Interviewer: The target is a SnoaL-like domain-containing protein from Frankiaceae, and the design is an 84-residue minibinder. How does it sit at the start?

Target sequence: MDGEPTAKSDAVVRIVDGLLAAWREPDQDERTRRLEGCVAGTVVFTNPATRVEGPAGISAHIAQVRDRLPGYLPVRTSGIDIHHDHARFEWSLRDSAGNVGLRGFDILKFDSAPAILAVTSFFGPIPRITYTYGSTNGSNEGPSG

Starting design: SDMSGMTLEEILEEVKKIAKEMKKEGHTLHSILFVIPLGVAKAMTPEKRKQYMKVSDKMEDGDLETADEIAEFVKNILEGKKIN

Predicted starting complex, target first:
Amino acid sequence: MDGEPTAKSDAVVRIVDGLLAAWREPDQDERTRRLEGCVAGTVVFTNPATRVEGPAGISAHIAQVRDRLPGYLPVRTSGIDIHHDHARFEWSLRDSAGNVGLRGFDILKFDSAPAILAVTSFFGPIPRITYTYGSTNGSNEGPSG
Amino acid sequence: SDMSGMTLEEILEEVKKIAKEMKKEGHTLHSILFVIPLGVAKAMTPEKRKQYMKVSDKMEDGDLETADEIAEFVKNILEGKKIN
Repeated sequence: MDGEPTAKSDAVVRIVDGLLAAWREPDQDERTRRLEGCVAGTVVFTNPATRVEGPAGISAHIAQVRDRLPGYLPVRTSGIDIHHDHARFEWSLRDSAGNVGLRGFDILKFDSAPAILAVTSFFGPIPRITYTYGSTNGSNEGPSG
Repeated sequence: SDMSGMTLEEILEEVKKIAKEMKKEGHTLHSILFVIPLGVAKAMTPEKRKQYMKVSDKMEDGDLETADEIAEFVKNILEGKKIN
């Protein structure tokens, strides 16, 4: 059995958890500084609500979400799936009582340092793929009987 | 950002605008339901915001298909109506 963890996998876990931990920092300038420890200066962060660039852009987006949804913070709810220069993990946004308000997953790209180059977030439970190209409506009807 | 004085009608118009724009771009229901409180959360009481987030988390694609259905869902939360 090959040993685990590796130096690469440890470093990737560190930058993923650093990204999530930034949400817990209420001060926008300090949050930016913390993000600089895990994301590249050229990072692009996208989710359904926004596309932002750079540590300061991510920090400002976090500030907006914290302001509009006070008390909700993300927790990583899966291991981290890593291959080549990409990582994937699941998370939930939880209030102080532990109630889940949103679930989602992220796909990251990182450089050799590693530093996060790109974050793509999708919201909700992982949806089933229910259509093929060329359809804008779900063509899959529920089971008959 | 100063949304605290919005009427119900104004809130629901903003909800419909968000939903229509996001549906046009192919966003899923969960994505739309998360963006809505970013736009109108300050118009909700903390209790109603909490209820909104709990019910939204449990929805699946197809539970609300149109912007009007999404606005009706938000209206029901804001009015304290029972949500299934």

Designer: The binder's helix 2 lays Phe34, Val35 and Leu38 on a largely nonpolar target patch formed by Ala49, Val65, Leu69, Leu102 and Phe123. Its helix 3 reaches the target's Pro70, Tyr72 and Val100 to Arg103. All structures and outcomes here come from a prediction model, and real binding may differ.

Interviewer: What happens in the first trial, with the binder mutations Arg49Ala and Lys50Glu?

Designer: Arg49 rests on the target's Leu69 and Pro70, while Lys50 grazes Tyr72, Asp95 and Asn99. The pair is predicted to be damaging, and the variant cannot be placed reliably. Alanine may be too short to cover Leu69, and glutamate may repel Asp95.

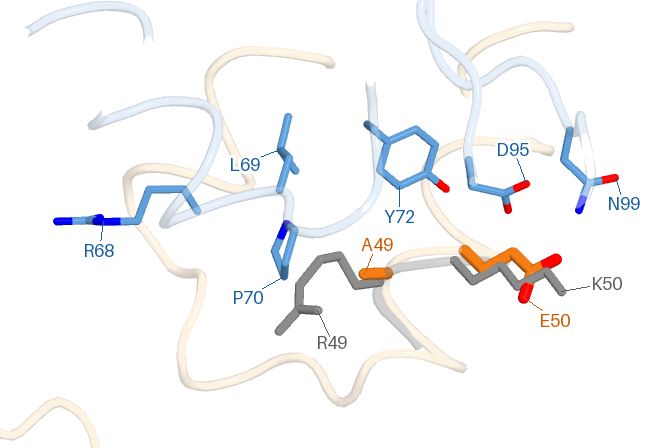
Arg49Ala and Lys50Glu are overlaid on the earlier pose near target Leu69, Pro70 and Asp95, with old side chains gray, new ones orange and target residues blue. Each close-up shows one of several predicted models, with close polar atoms joined by dashes; only those that persist from model to model count as bonds in the text.

Interviewer: What about Phe34Tyr with Leu38Tyr?

Designer: Phe34 sits on the target's Leu69, Leu102 and Phe123. Leu38 lies against Val65, Arg68 and Leu69, with a backbone hydrogen bond to Arg68. The tyrosines are predicted to be tolerated, with no real gain, so the starting design remains the current lead. The binder shifts, bringing Tyr34 onto Phe123, Gly124 and Pro125, and Tyr38 onto Ala49, Val65 and Arg68. New hydrogen bonds from the binder's His30 to the target backbone may offset the lost packing on Leu69.

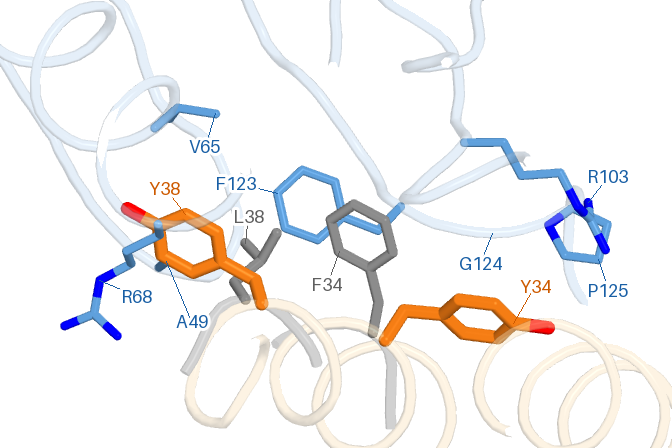
Phe34Tyr and Leu38Tyr appear near target Val65, Arg68 and Phe123, with the old binder overlaid on the new pose.

Interviewer: And His30Asn with Asp57Glu?

Designer: His30 touches the target's Phe123, Gly124 and Pro125. Asp57 lies against Val100 and Gly101 and holds Arg103 through a salt bridge and a backbone hydrogen bond. This combination is predicted to improve binding and becomes the current lead. Asn30 touches just Gly124, while Glu57 keeps the packing and salt bridge but loses the hydrogen bond. Glutamate's extra reach may ease the pairing with Arg103, though the contacts don't explain the gain.

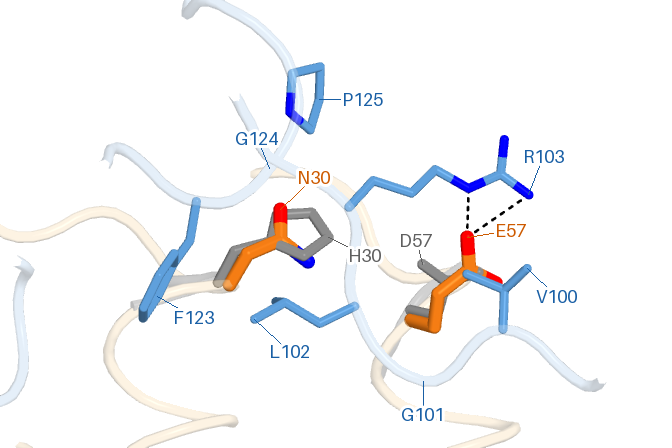
Asp57Glu and His30Asn are shown with target Val100, Arg103 and Gly124.

Interviewer: How does that design respond to Phe34Val and Glu57Asp?

Designer: These replace the ring on the target's Leu69, Leu102 and Phe123 and shorten the acid paired with Arg103. The variant is inferior by the score. In a shifted pose, Val34 touches Pro48 and Phe123, and Asp57 keeps the salt bridge but leaves Val100 and Gly101 for Pro125. Valine is probably too small to span the nonpolar patch, although either mutation could contribute.

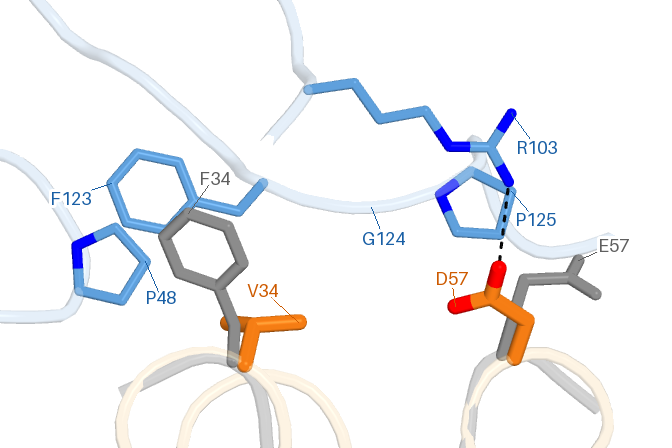
Phe34Val and Glu57Asp are drawn near target Pro48, Arg103 and Phe123, with the old binder on the new pose.

Interviewer: Suppose Glu57Asp comes with Arg49Gln instead?

Designer: In the current lead, Arg49 still covers the target's Leu69 and Pro70, and Glu57 pairs with Arg103. Changing both is expected to hurt. The binder moves, Gln49 only brushes Tyr72, Val100 and Gly101, and Asp57 again meets Arg103 and Pro125. The binder's Ala41 also loses Arg68, and its Met53 loses Gly101. A long, positive side chain at 49 may help keep the binder seated.

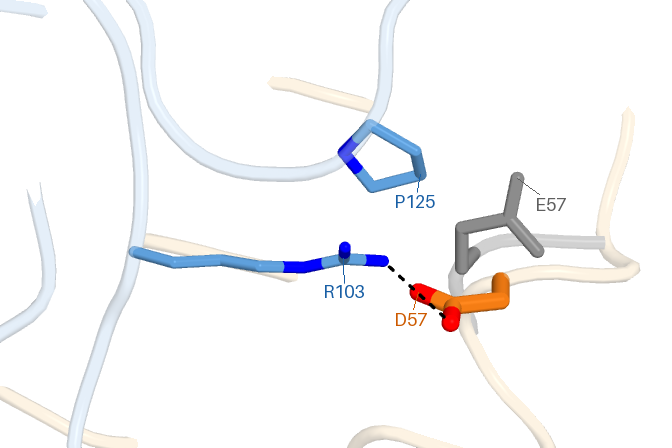
Glu57Asp is shown beside target Arg103 and Pro125, with the old binder on the new pose.

Interviewer: What do Leu38Ile and Glu57Arg do?

Designer: Leu38 fits against the target's Val65, Arg68 and Leu69, and Glu57 is the partner of Arg103. Together the mutations are predicted to destabilize the complex severely, and no trustworthy pose emerges. Arginine would put like charges together, while isoleucine, which branches close to the backbone, may fit less well than leucine.

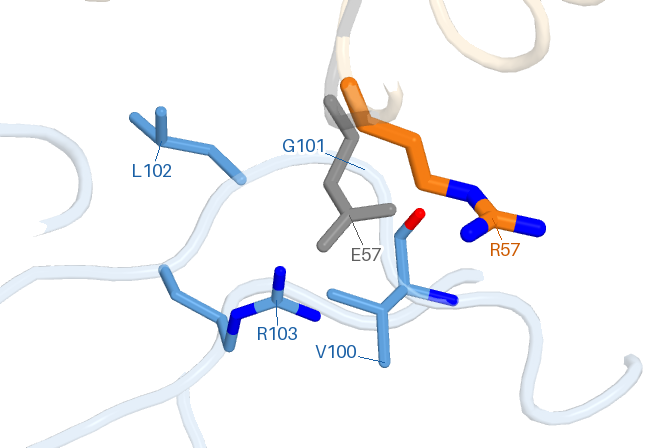
Glu57Arg is shown with target Val100, Gly101, Leu102 and Arg103.

Interviewer: How about Phe34Val with Glu57Pro?

Designer: That exchanges the ring spanning the target's Leu69, Leu102 and Phe123, and the acid lying on Val100 and Gly101. The result is predicted to impair binding. The pose shifts, Val34 again settles on Pro48 and Phe123, and Pro57 makes no lasting contact. Besides the lost packing, proline's missing backbone NH may disturb helix 3.

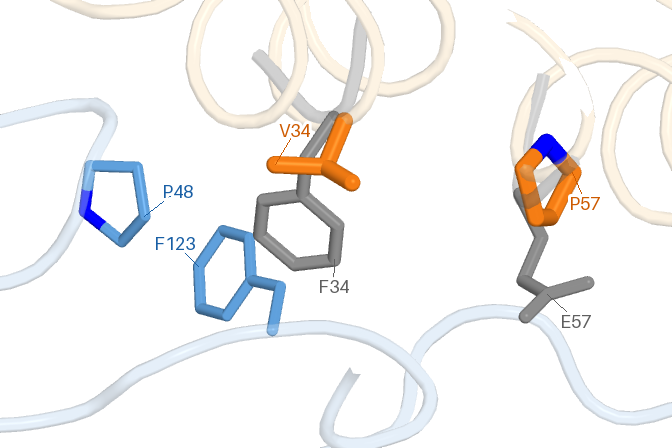
Phe34Val and Glu57Pro appear with target Pro48 and Phe123, the old binder superimposed on the new pose.

Interviewer: What comes of Met22Val and Leu38Phe?

Designer: Met22, in the binder's helix 1, just skims the target's Pro48, while Leu38 lies on Val65, Arg68 and Leu69. The pair is predicted to be highly damaging, leaving the placement uncertain. A rigid ring may be awkward here unless the binder shifts, as it does with the tyrosines. Valine could also weaken helix 1.

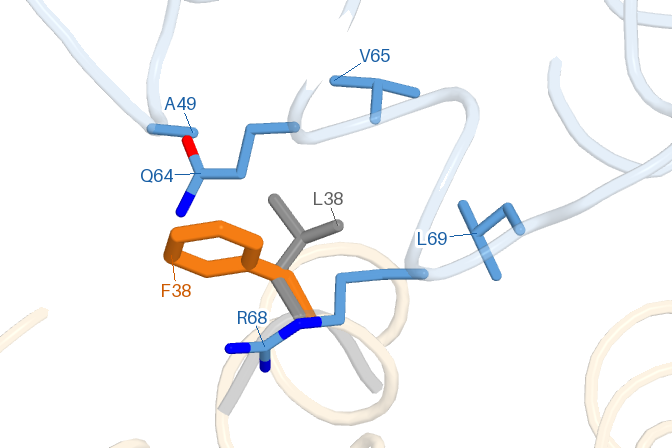
Leu38Phe is overlaid on the earlier pose among target Val65, Arg68 and Leu69.

Interviewer: And if the mutations are Arg49Lys and Glu57Ser?

Designer: Arg49 packs against the target's Leu69 and Pro70, and Glu57 against Val100 and Gly101 while pairing with Arg103. The swap is predicted to be advantageous, and it becomes the current lead. Lys49 keeps the positive charge but only grazes Arg68 and Pro70. Ser57 retains the packing and hydrogen-bonds to the Val100 backbone, and the binder's Phe34 gains Val65. The salt bridge thus seems dispensable, perhaps because a small hydroxyl can grip the backbone instead.

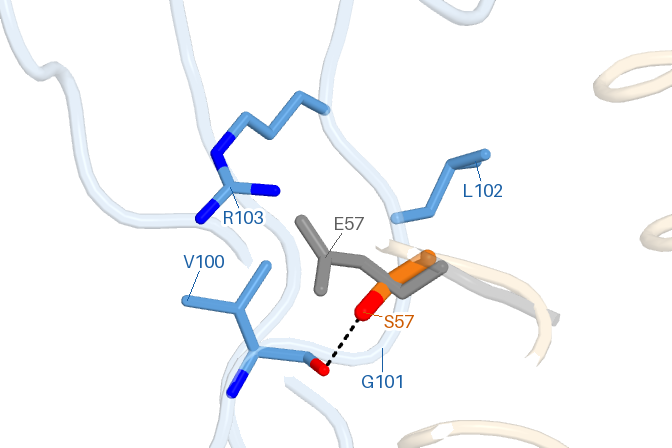
Glu57Ser is shown beside target Val100, Gly101 and Arg103.

Interviewer: Where do Lys50Val and Met53Gln take that design?

Designer: Lys50 lightly touches the target's Tyr72 and Asp95, and Met53 nestles against Leu69, Tyr72 and Gly101. By the score this variant is far inferior, and its pose is unreliable. Glutamine would bring a polar amide into a mostly nonpolar spot, while valine removes a positive charge near Asp95 and suits helices poorly.

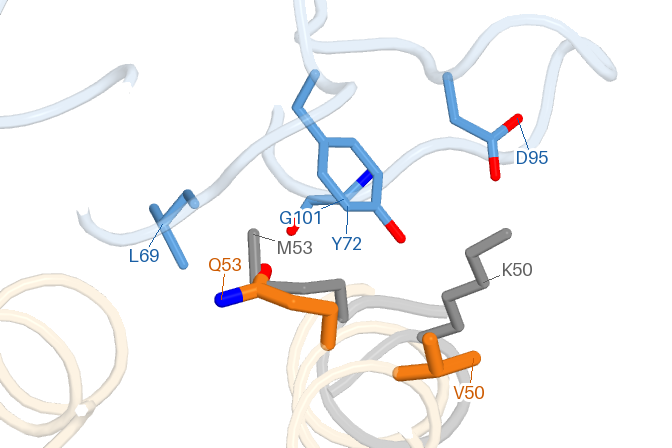
Met53Gln and Lys50Val are drawn with target Leu69, Tyr72, Asp95 and Gly101.

Interviewer: What about Leu38Arg with Ala41Pro?

Designer: Both original residues lean on the target's Arg68, and Leu38 also covers Val65 and Leu69. The mutations are expected to hurt badly, with no dependable pose. Arginine would face another positive charge, and proline probably distorts helix 2.

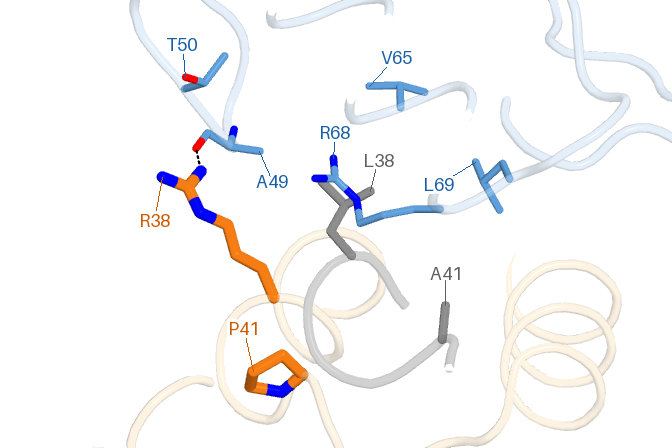
Leu38Arg and Ala41Pro are shown near target Val65, Arg68 and Leu69.

Interviewer: How do Phe34Ser and Ser57Glu fare?

Designer: Phe34 now spans the target's Val65, Leu69, Leu102 and Phe123, and Ser57 bonds to the Val100 backbone. The pair is predicted to impair binding greatly, and the binder cannot be positioned with confidence. Since an earlier lead carries Glu57, suspicion falls mainly on Ser34, which would leave the nonpolar patch uncovered.

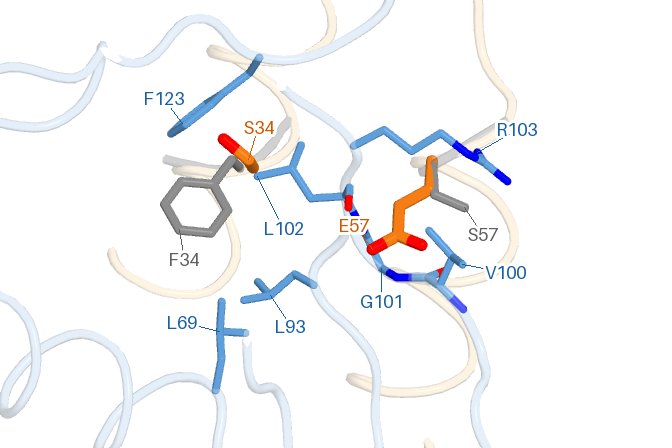
Phe34Ser and Ser57Glu are overlaid on the earlier pose near target Leu69, Val100, Arg103 and Phe123.

Interviewer: And His27Pro with Leu78Ile?

Designer: His27, in a binder loop, rests on the target's Pro48, while Leu78 in helix 4 makes no consistent target contact. A large destabilization of the complex is predicted, without a credible pose. Proline may bend the loop away from Pro48, or isoleucine may upset the binder's own packing.

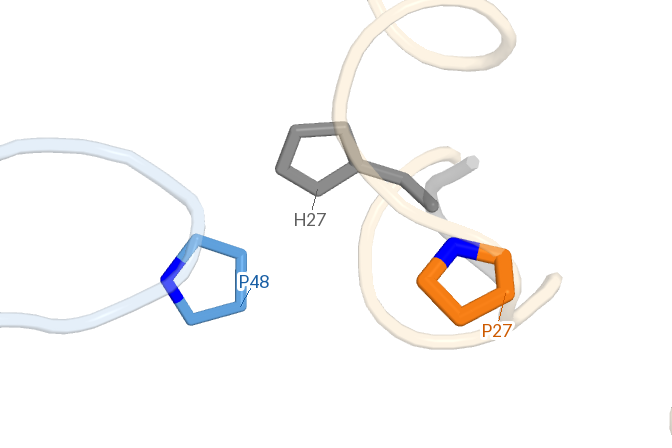
His27Pro is overlaid on the earlier pose beside target Pro48.

Interviewer: What is the effect of Phe34Gln and Met59Phe?

Designer: Phe34 covers the nonpolar patch around the target's Leu69 and Phe123, and Met59, in a loop, only brushes Pro125. This variant is predicted to be very damaging, and where it sits is unclear. Glutamine is longer than serine but still polar, so it probably cannot replace the ring, though Phe59 may share the blame.

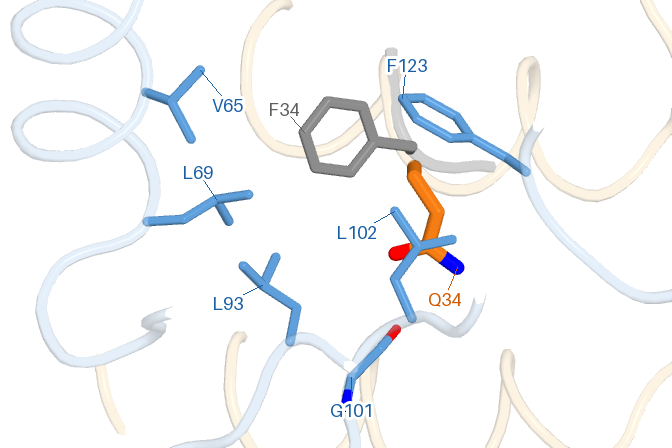
Phe34Gln is overlaid on the earlier pose among target Val65, Leu69, Leu102 and Phe123.

Interviewer: How about Ser1Met and Pro37Ala?

Designer: Ser1 has no lasting contact with the target, and Pro37, within helix 2, touches Leu69. These mutations are expected to help greatly, making this the current lead. Met1 merely grazes Arg68, Ala37 has no stable contact, and the binder's Phe34 loses Val65, so the contacts don't account for the gain. Alanine restores a backbone NH and may steady the helix carrying Phe34 and Leu38, though its effect is not isolated.

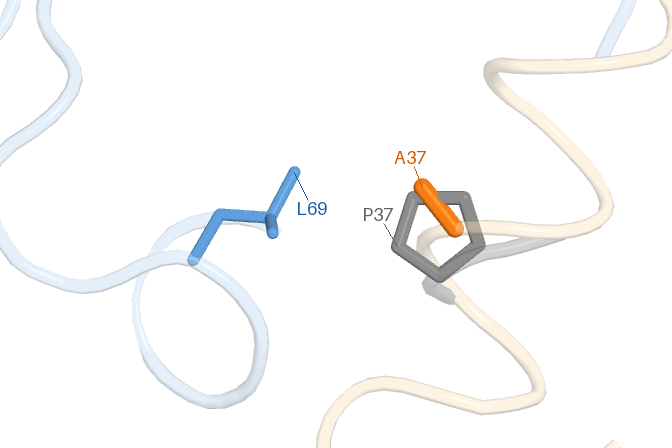
Pro37Ala is shown next to target Leu69.

Interviewer: What happens with His27Phe and Leu38Phe?

Designer: His27 lies on the target's Pro48, and Leu38 on Val65, Arg68 and Leu69. The variant is inferior by the score and is not carried forward. Phe27 keeps Pro48, and Phe38 keeps Val65 and Arg68, including the backbone hydrogen bond, but trades Leu69 for Gln64. The ring may fit this spot less well than leucine, although Phe27 could also contribute.

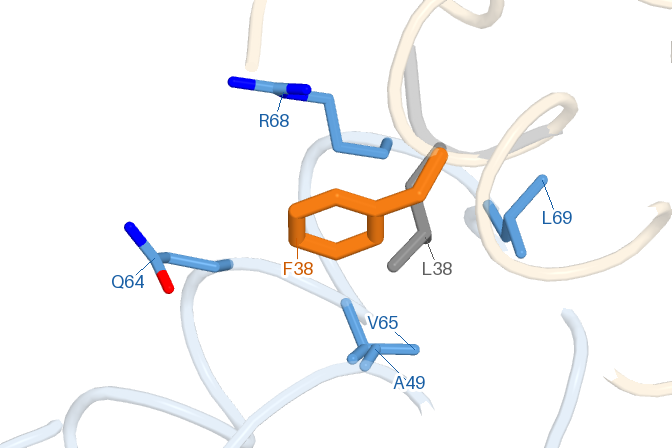
Leu38Phe is shown with target Gln64, Val65, Arg68 and Leu69.

Interviewer: Which design comes out best overall?

Designer: The one carrying Ser1Met, His30Asn, Pro37Ala, Arg49Lys and Asp57Ser relative to the start. It is far superior by the score, and its interface is predicted with confidence.

Final design: MDMSGMTLEEILEEVKKIAKEMKKEGHTLNSILFVIALGVAKAMTPEKKKQYMKVSSKMEDGDLETADEIAEFVKNILEGKKIN

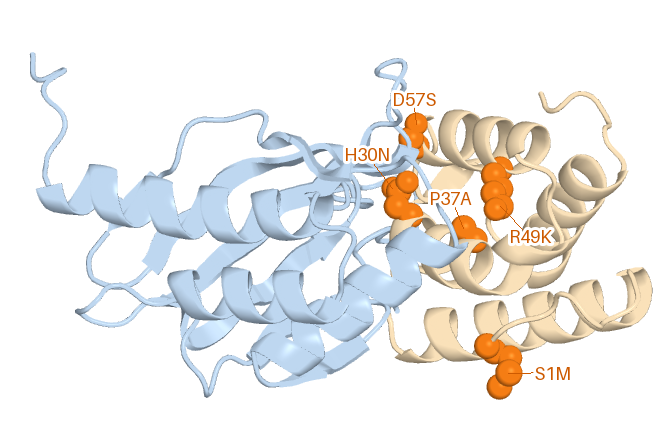
The final complex shows the target in pale blue and the binder in pale orange, with side chains that differ from the start as orange spheres.

Interviewer: So what does this target want from a binder?

Designer: The predictions favor a nonpolar center, with an aromatic ring at binder position 34 on the target's Leu69, Leu102 and Phe123, leucine at 38 against Val65, Arg68 and Leu69, and methionine at 53 beside Tyr72. Around it, they favor His27 and Ser31 on the target's Pro48, Asn30 on Gly124, a positive side chain at 49 near the Arg68 backbone, and serine at 57 bonding to the Val100 backbone. The binder's Lys42 and Glu60 add modelled salt bridges to Asp67 and Arg128.

Because the mutations come in pairs, each preference is an inference. With that caution, the predictions argue against small or strongly polar residues at 34, a polar one at 53, phenylalanine or isoleucine at 38, positive charges facing the target's Arg68 or Arg103 side chains, and proline in the contacting helices or at 27.